# Side chains at the interface of a minibinder and a DUF374 protein

The binder covered a largely helical surface on a DUF374 domain-containing protein from Pseudomonadota, where a patch of hydrophobic side chains was bordered by polar and charged ones. It was a minibinder of 63 residues, and it met this surface with its long first helix and a later stretch modelled as loop. None of these binders was made or assayed, and all structures and effects on binding are predictions.

Target sequence: MDELQAIESISASMRRIFEKVLVATDVKGTSGTCIYASILLQQSLDRFGGCETVVRGGDGLSDGGVRDMVGVWHGHYWVEGVTSSGTPFLADISADQFGWPSVVVLPLAEARSRYVPGNDEPCGQAVEDETRRMVQALET

Starting binder: MSEREIERDRLDFLRSLMKIYIALEEIREEVKAGKASKEQQEILEMIRKDVEESLEFIKRNIN

A model of the two together, with the target as the first chain:
């Protein structure tokens, strides 16, 4: 099986799961959910895809982001990684809000026309903060 | 919609995600114990049928 096809299959599964969470909890229309989708995807690709992955993102202003179908830049989070054979890739399960397919898996070089990562430290901090919020939600 | 209702929905969202993560980790531990092969059991039976149809559609829409 092509490594990127396997990654796409896992990504589609995570998209289906995430959609059910959104629908069940009625949390639509919030732009803040893409970091959680990216955390889910990053963890799942790491666990099941044999990949080394990281969440990346940008603010859509001066610190990276994603370009939509008409050329406008937005704040967003996504996953970048390297397959077990060393192929760099990008995966995003929230791209439909920008006019792209809902599941995007691309070689990294091709993805750079749409995705420019911002600084890693603020992104990593956001990931840590939101992961902690998920853990804290169980304690209530 | 009140701010209190928004916070409750957000907590439900976060809790549901955590239940998904716990289930995913259980699936991974089963794989390790079972020594999966066969193209990693068809990507773990399509990630155990999309985590048991997303924990039975987040347990019938969170009561």
């Amino acid at each position: 099986m092509d490594e990127l096809q396997a990654i796409e299959s896992i990504s589609a599964s995570m998209r289906r799961i995430f959609e059910k969470v959104l629908v069940a909890t009625d949390v639509k229309g919030t732009s803040g959910t893409c970091i959680y989708a990216s955390i889910l995807l990053q963890q799942s690709l790491d666990r099941f895809g044999g990949c080394e992955t990281v969440v990346r993102g940008g603010d859509g202003l001066s610190d990276g982001g994603v370009r939509d179908m008409v050329g406008v830049w937005h704040g967003h989070y996504w996953v970048e990684g390297v397959t077990s054979s060393g192929t760099p890739f990008l995966a995003d399960i929230s791209a439909d809000q920008f006019g792209w397919p809902s599941v995007v898996v691309l070689p990294l070089a091709e993805a750079r026309s749409r995705y420019v990562p911002g600084n890693d430290e603020p992104c990593g901090q956001a990931v840590e903060d939101e992961t902690r919020r998920m853990v804290q939600a169980l304690e209530t | 919609m009140s701010e209190r209702e928004i916070e409750r929905d957000r907590l439900d969202f976060l809790r549901s995600l955590m239940k998904i993560y716990i289930a995913l980790e259980e699936i991974r531990e089963e794989v390790k114990a079972g020594k999966a092969s066969k193209e990693q059991q068809e990507i773990l039976e399509m990630i155990r049928k999309d985590v048991e149809e997303s924990l039975e559609f987040i347990k019938r829409n969170i009561n």

Each mutant was compared with the template, meaning the best design up to that point. All changes were in the binder, and residues of the target are labelled as such.

## The early turns of the binder's first helix

D12N changed an aspartate that rested against target T25. The mutant was predicted to bind better and became the template. N12 lay against the same threonine, so no new contact explained the gain. Asparagine has nearly the shape of aspartate without its charge, and it may have been more comfortable near the acidic target D26.

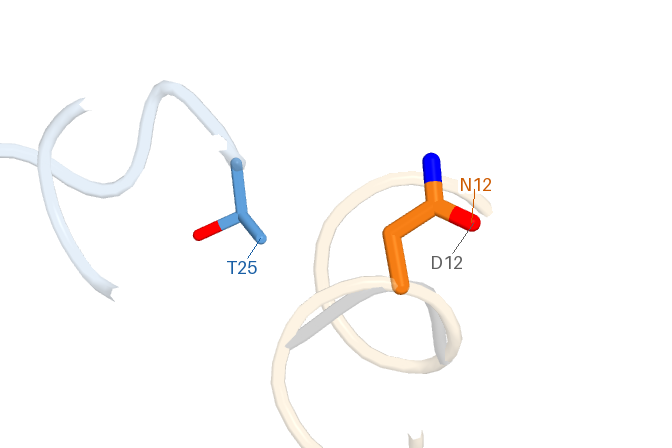
D12N beside target T25, with the old side chain in gray, the new one in orange and the target in blue. The close-ups each come from a single predicted structure, whose polar contacts are dashed; the text follows the consensus of the predictions, so the two can differ.

L11Q replaced a leucine that leaned on target A137. Predicted binding was about the same, and the template kept L11. The glutamine only grazed target A137 and T140, while binder R15 lost a hydrogen bond to the backbone of target T140 and binder L17 lost touch with target V21. The leucine's contact probably contributed little.

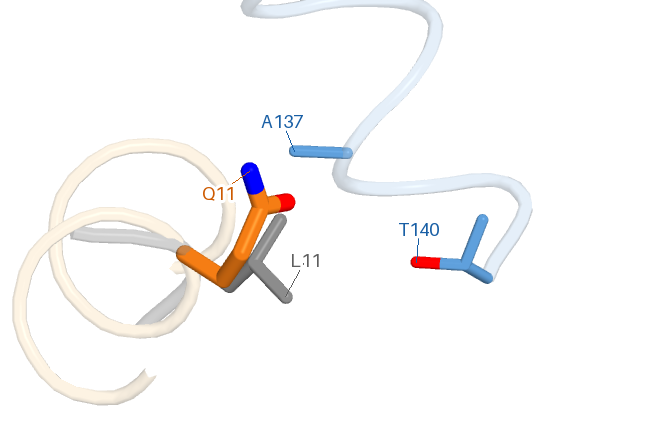
L11Q with target A137 and T140.

R15T took out an arginine that lay against target A137 and hydrogen-bonded to its backbone, as well as to the backbone and side chain of target T140. This was predicted to weaken binding greatly, so R15 stayed. Threonine scarcely reached target A137 and L138, and binder M46 came away from target S13. Arginine's length and hydrogen-bond donors probably suited the exposed carbonyls at the end of a target helix, which a short side chain could not engage.

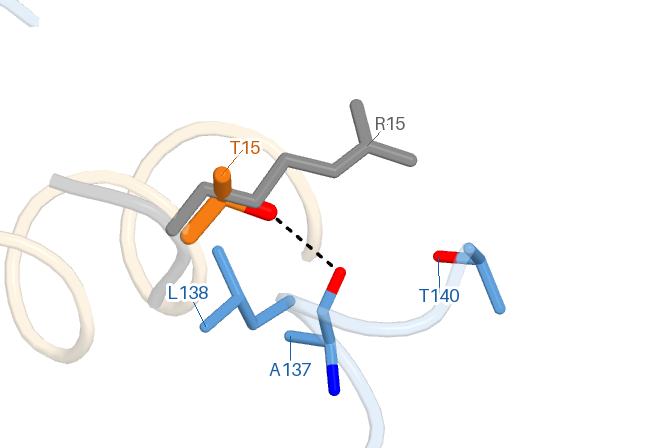
R15T among target A137, L138 and T140.

## The patch around target R47 and F48

Farther along the binder's helix, R28S replaced an arginine that touched target R47 and F48, with the two positive charges close together. The modelled interaction got stronger, and R28S joined D12N in the template. Serine still contacted both target residues. The likely benefit was relief from repulsion, achieved without giving up either neighbour.

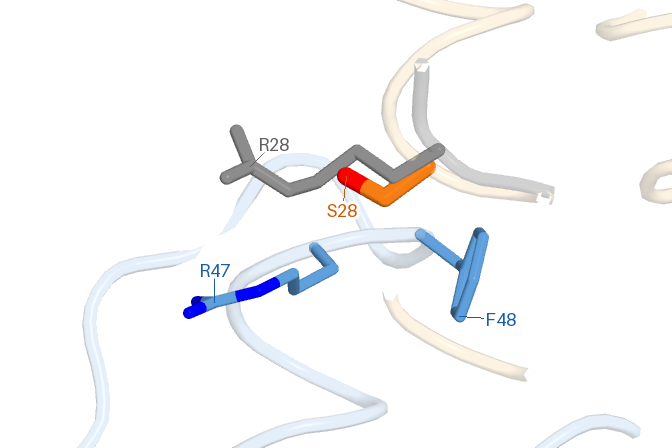
R28S next to target R47 and F48.

E25P changed a glutamate that formed a salt bridge with target R47. It was predicted to destabilize the complex severely and was dropped. Proline touched target R47 but could not pair with its charge. Binder L44 also parted from target F48, and binder I62 from target A24. Proline lacks the backbone amide hydrogen that a helix relies on, so distortion may have added to the cost of the lost salt bridge.

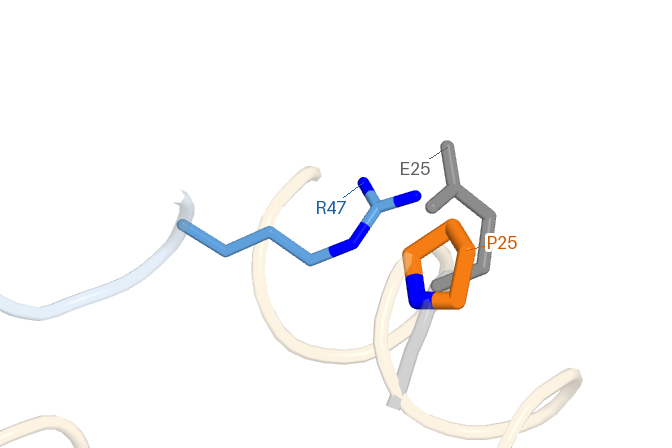
E25P facing target R47.

## The polar rim near the binder's N terminus

N12L exchanged the asparagine lying against target T25 for leucine. This mutant was predicted to bind worse, and N12 was retained. Leucine also touched target T25, although the distant contact between binder I62 and target A24 disappeared. With aspartate, asparagine and leucine all meeting the same threonine, the local contacts did not explain the differences. A plausible reading was that this site preferred a side chain both neutral and polar.

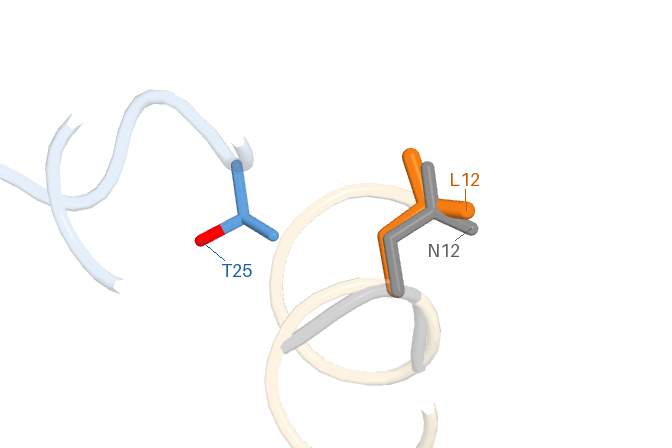
N12L against target T25.

R10Q altered an arginine with mixed surroundings: it hydrogen-bonded to target Y36 and formed a salt bridge with target E130, but also sat near the positive target R133. The change was predicted to be highly damaging, and the template stayed as it was. Glutamine merely brushed target R133. The salt bridge and hydrogen bond had apparently been worth much more than the repulsion cost, which shows why all of a charge's neighbours need weighing together.

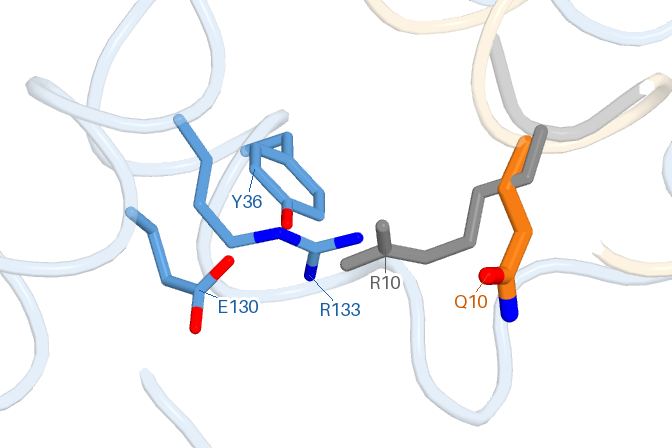
R10Q with target Y36, E130 and R133.

D9R reversed the charge of an aspartate that sat close to D26, in a loop of the target. The reversal was predicted to strengthen binding, and the template became D9R/D12N/R28S. The arginine lay along target D26, made a salt bridge with its side chain and donated a hydrogen bond to its backbone. Turning a repulsion into an attraction was the probable source of the gain.

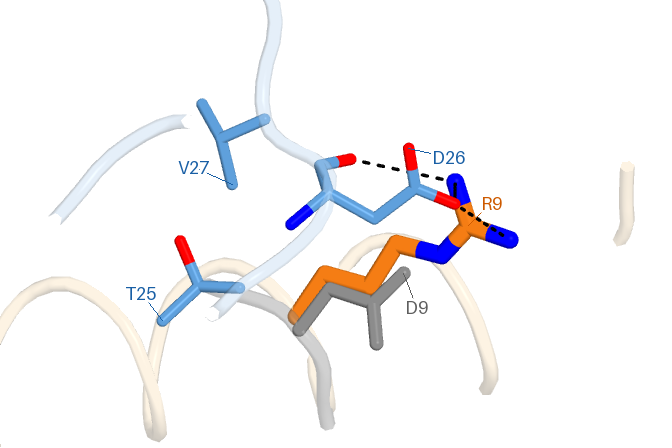
D9R beside target T25, D26 and V27.

## Along the target's first helix

In the binder's loop stretch, D50F replaced an aspartate that hydrogen-bonded to target S13 and formed a salt bridge with target R16. The modelled interaction got much weaker, and D50 was kept. The mutant could not be placed reliably on the target, so its contacts were unknown. Phenylalanine can form neither of the aspartate's polar bonds, which was a likely cause.

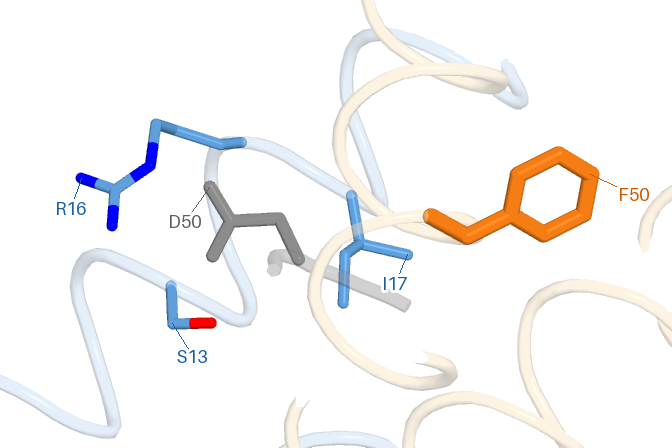
D50F laid onto the template's pose, near target S13, R16 and I17.

S16Y put a large aromatic residue in place of a helix serine that only skimmed target V21 and T25. It was predicted to be tolerated without benefit and was not carried forward. Tyrosine made just a glancing contact with target V21. The added bulk seemed to find no pocket to fill.

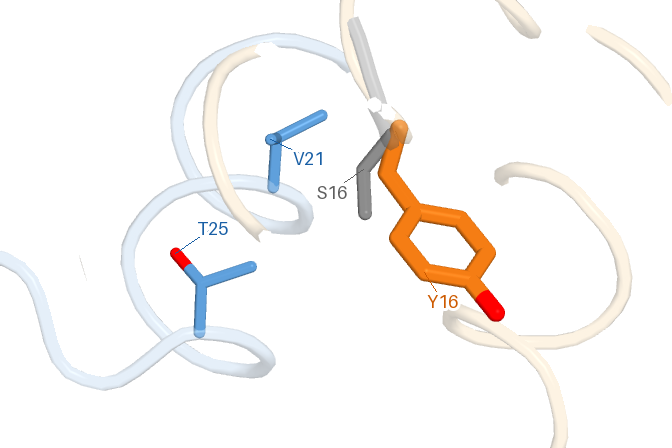
S16Y with target V21 and T25.

Near the binder's C terminus, I62F changed an isoleucine that rested on target T25. The change was predicted to destabilize the complex, so I62 remained. Phenylalanine settled on target A24 instead. The rigid ring may have fitted this edge less well than the branched side chain, though the exchange of neighbours alone did not explain the loss.

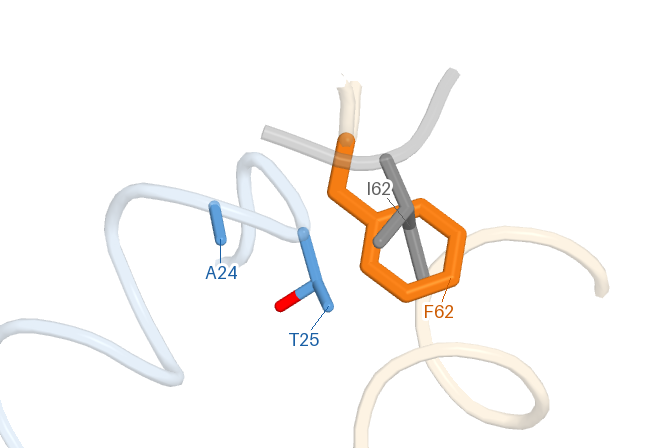
I62F beside target A24 and T25.

I20V trimmed a helix isoleucine that contacted target I17. The modelled interaction hardly changed, and the template kept I20. Valine still reached target I17, suggesting that a slightly smaller hydrophobic side chain could do the same job.

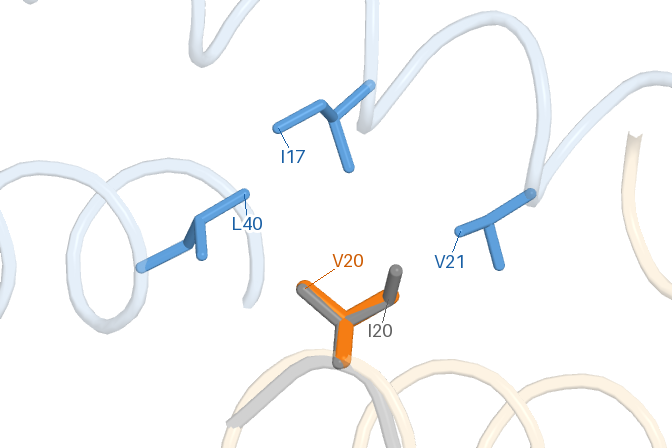
I20V among target I17, V21 and L40.

S54A removed the hydroxyl from a loop serine lying against target K20. The mutant was predicted to bind about as well as the template and was set aside. Alanine kept that contact and added one with target I17. The hydroxyl appeared dispensable, and the extra contact was perhaps too modest to matter.

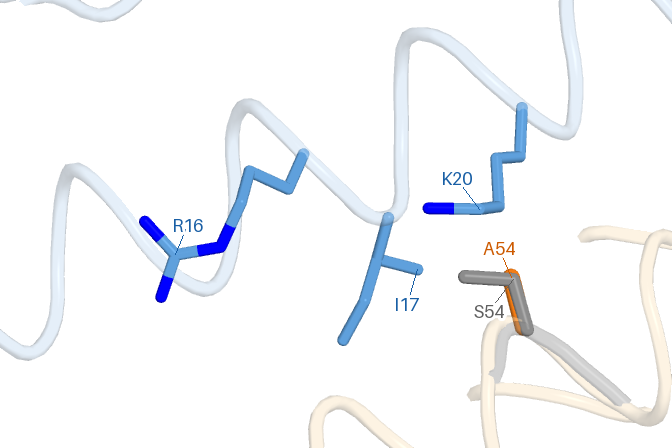
S54A with target R16, I17 and K20.

E39D shortened a loop glutamate that had no lasting contact with the target. Its predicted effect was neutral, and E39 stayed. Aspartate found no stable partner either. A change that preserved the charge outside the interface presumably gave the target little to respond to.

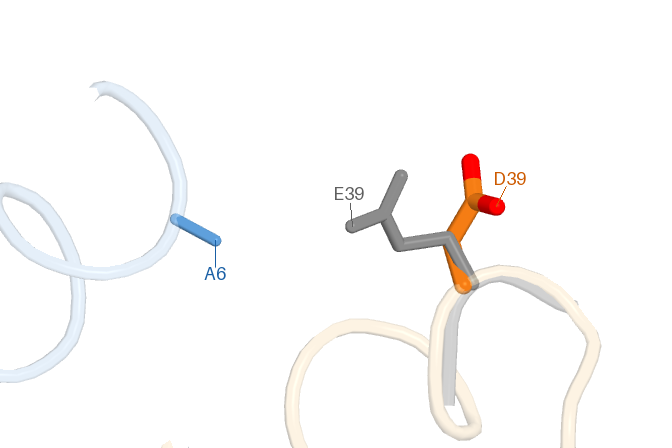
E39D shown with target A6.

## Between the rim and the hydrophobic centre

R9L substituted leucine for the arginine that engaged both the side chain and the backbone of target D26. It was predicted to weaken binding, and R9 was retained. Leucine made only faint contact with target T25 and none with target D26. Since arginine outranked both aspartate and leucine, its advantage probably involved real attraction as well as the removal of a negative charge.

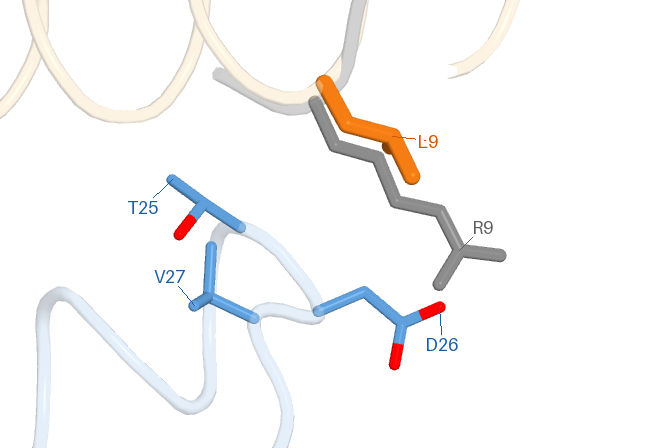
R9L near target T25, D26 and V27.

I58Y replaced a loop isoleucine nestled against target V21 and A24. This mutant was predicted to bind far worse and was discarded. Tyrosine lost target V21 and hardly met target A24. These small hydrophobic residues probably offered a close fit for isoleucine but a poor seat for a long ring with a polar tip.

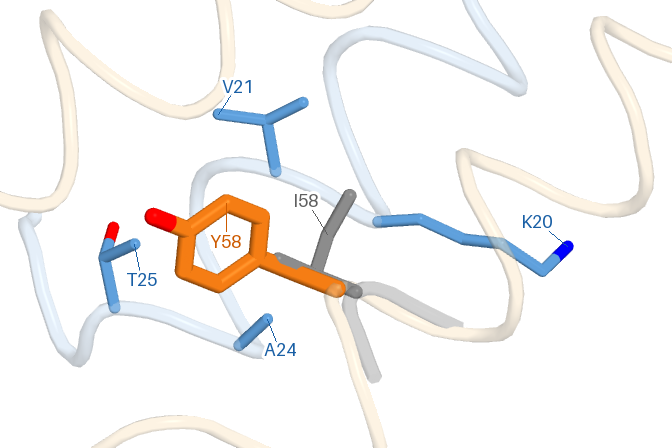
I58Y alongside target K20, V21, A24 and T25.

M18Y changed a helix methionine that lay across target M134, V135 and L138. The change was predicted to be tolerated, with no clear gain, so M18 stayed in the template. Tyrosine touched the same residues. This hydrophobic patch seemed open enough to accept either a flexible chain or a ring.

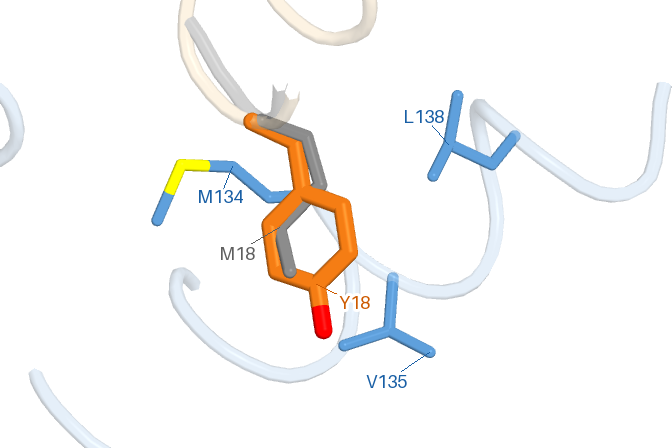
M18Y against target M134, V135 and L138.

D50Y put tyrosine in place of the aspartate bonded to target S13 and R16. It was predicted to destabilize the complex greatly and was not adopted. The binder shifted on the target, leaving Y50 without a consistent contact. Binder R9 lost its hydrogen bond to the backbone of target D26, binder L14 left target R133, and binder I43 left target A6. Both aromatic replacements fared badly, suggesting that this site depended on a small acidic group for which a hydroxyl was no substitute.

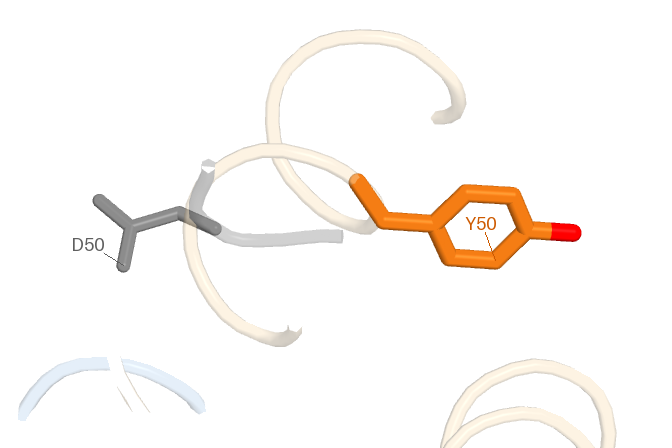
D50Y with the template laid onto the mutant's pose, where no target residue is near enough to be drawn.

## The whole interface

The best design overall was D9R/D12N/R28S, which was predicted to bind far better than the starting binder.

Final sequence: MSEREIERRRLNFLRSLMKIYIALEEISEEVKAGKASKEQQEILEMIRKDVEESLEFIKRNIN

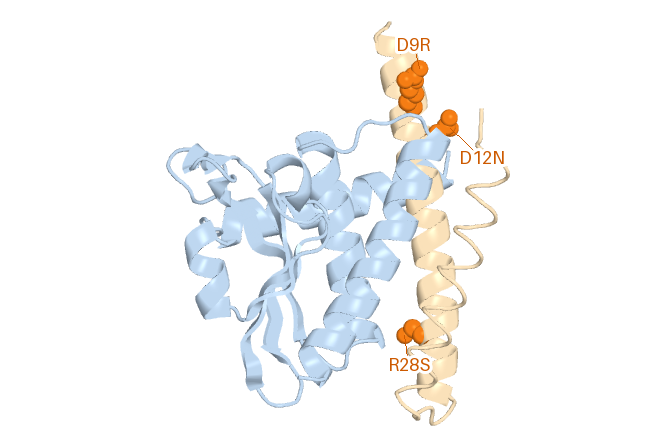
The final complex, with the target in pale blue, the binder in pale orange and the side chains that differ from the start as orange spheres.

The predictions favored a hydrophobic centre with a rim matched to the target's charges. In the final model, binder F13, L14, L17 and Y21 covered a surface that included target F18, V21, Y36, L40 and M134, while binder L24, I27, L44 and I47 gathered around target F48. These positions were never varied, so their importance was inferred from contacts alone. Among the hydrophobic positions that were varied, 58 and 62 favored isoleucine over the aromatic residues tried, whereas 18 accepted tyrosine and 20 accepted valine.

At the rim, the predictions favored arginine at binder position 9 for target D26, at 10 for target Y36 and E130, and at 15 for target A137 and T140. They also favored glutamate at 25 opposite target R47, though only proline was compared with it, and aspartate at 50 for target S13 and R16. Neutral polar residues did best at 12 and 28, and the changes tried at 11, 16, 39 and 54 made little difference. The things to avoid, by these predictions, were like charges with no compensating partner, proline within the binding helix, the loss of established salt bridges and hydrogen bonds, and bulky rings where a compact side chain already fitted closely.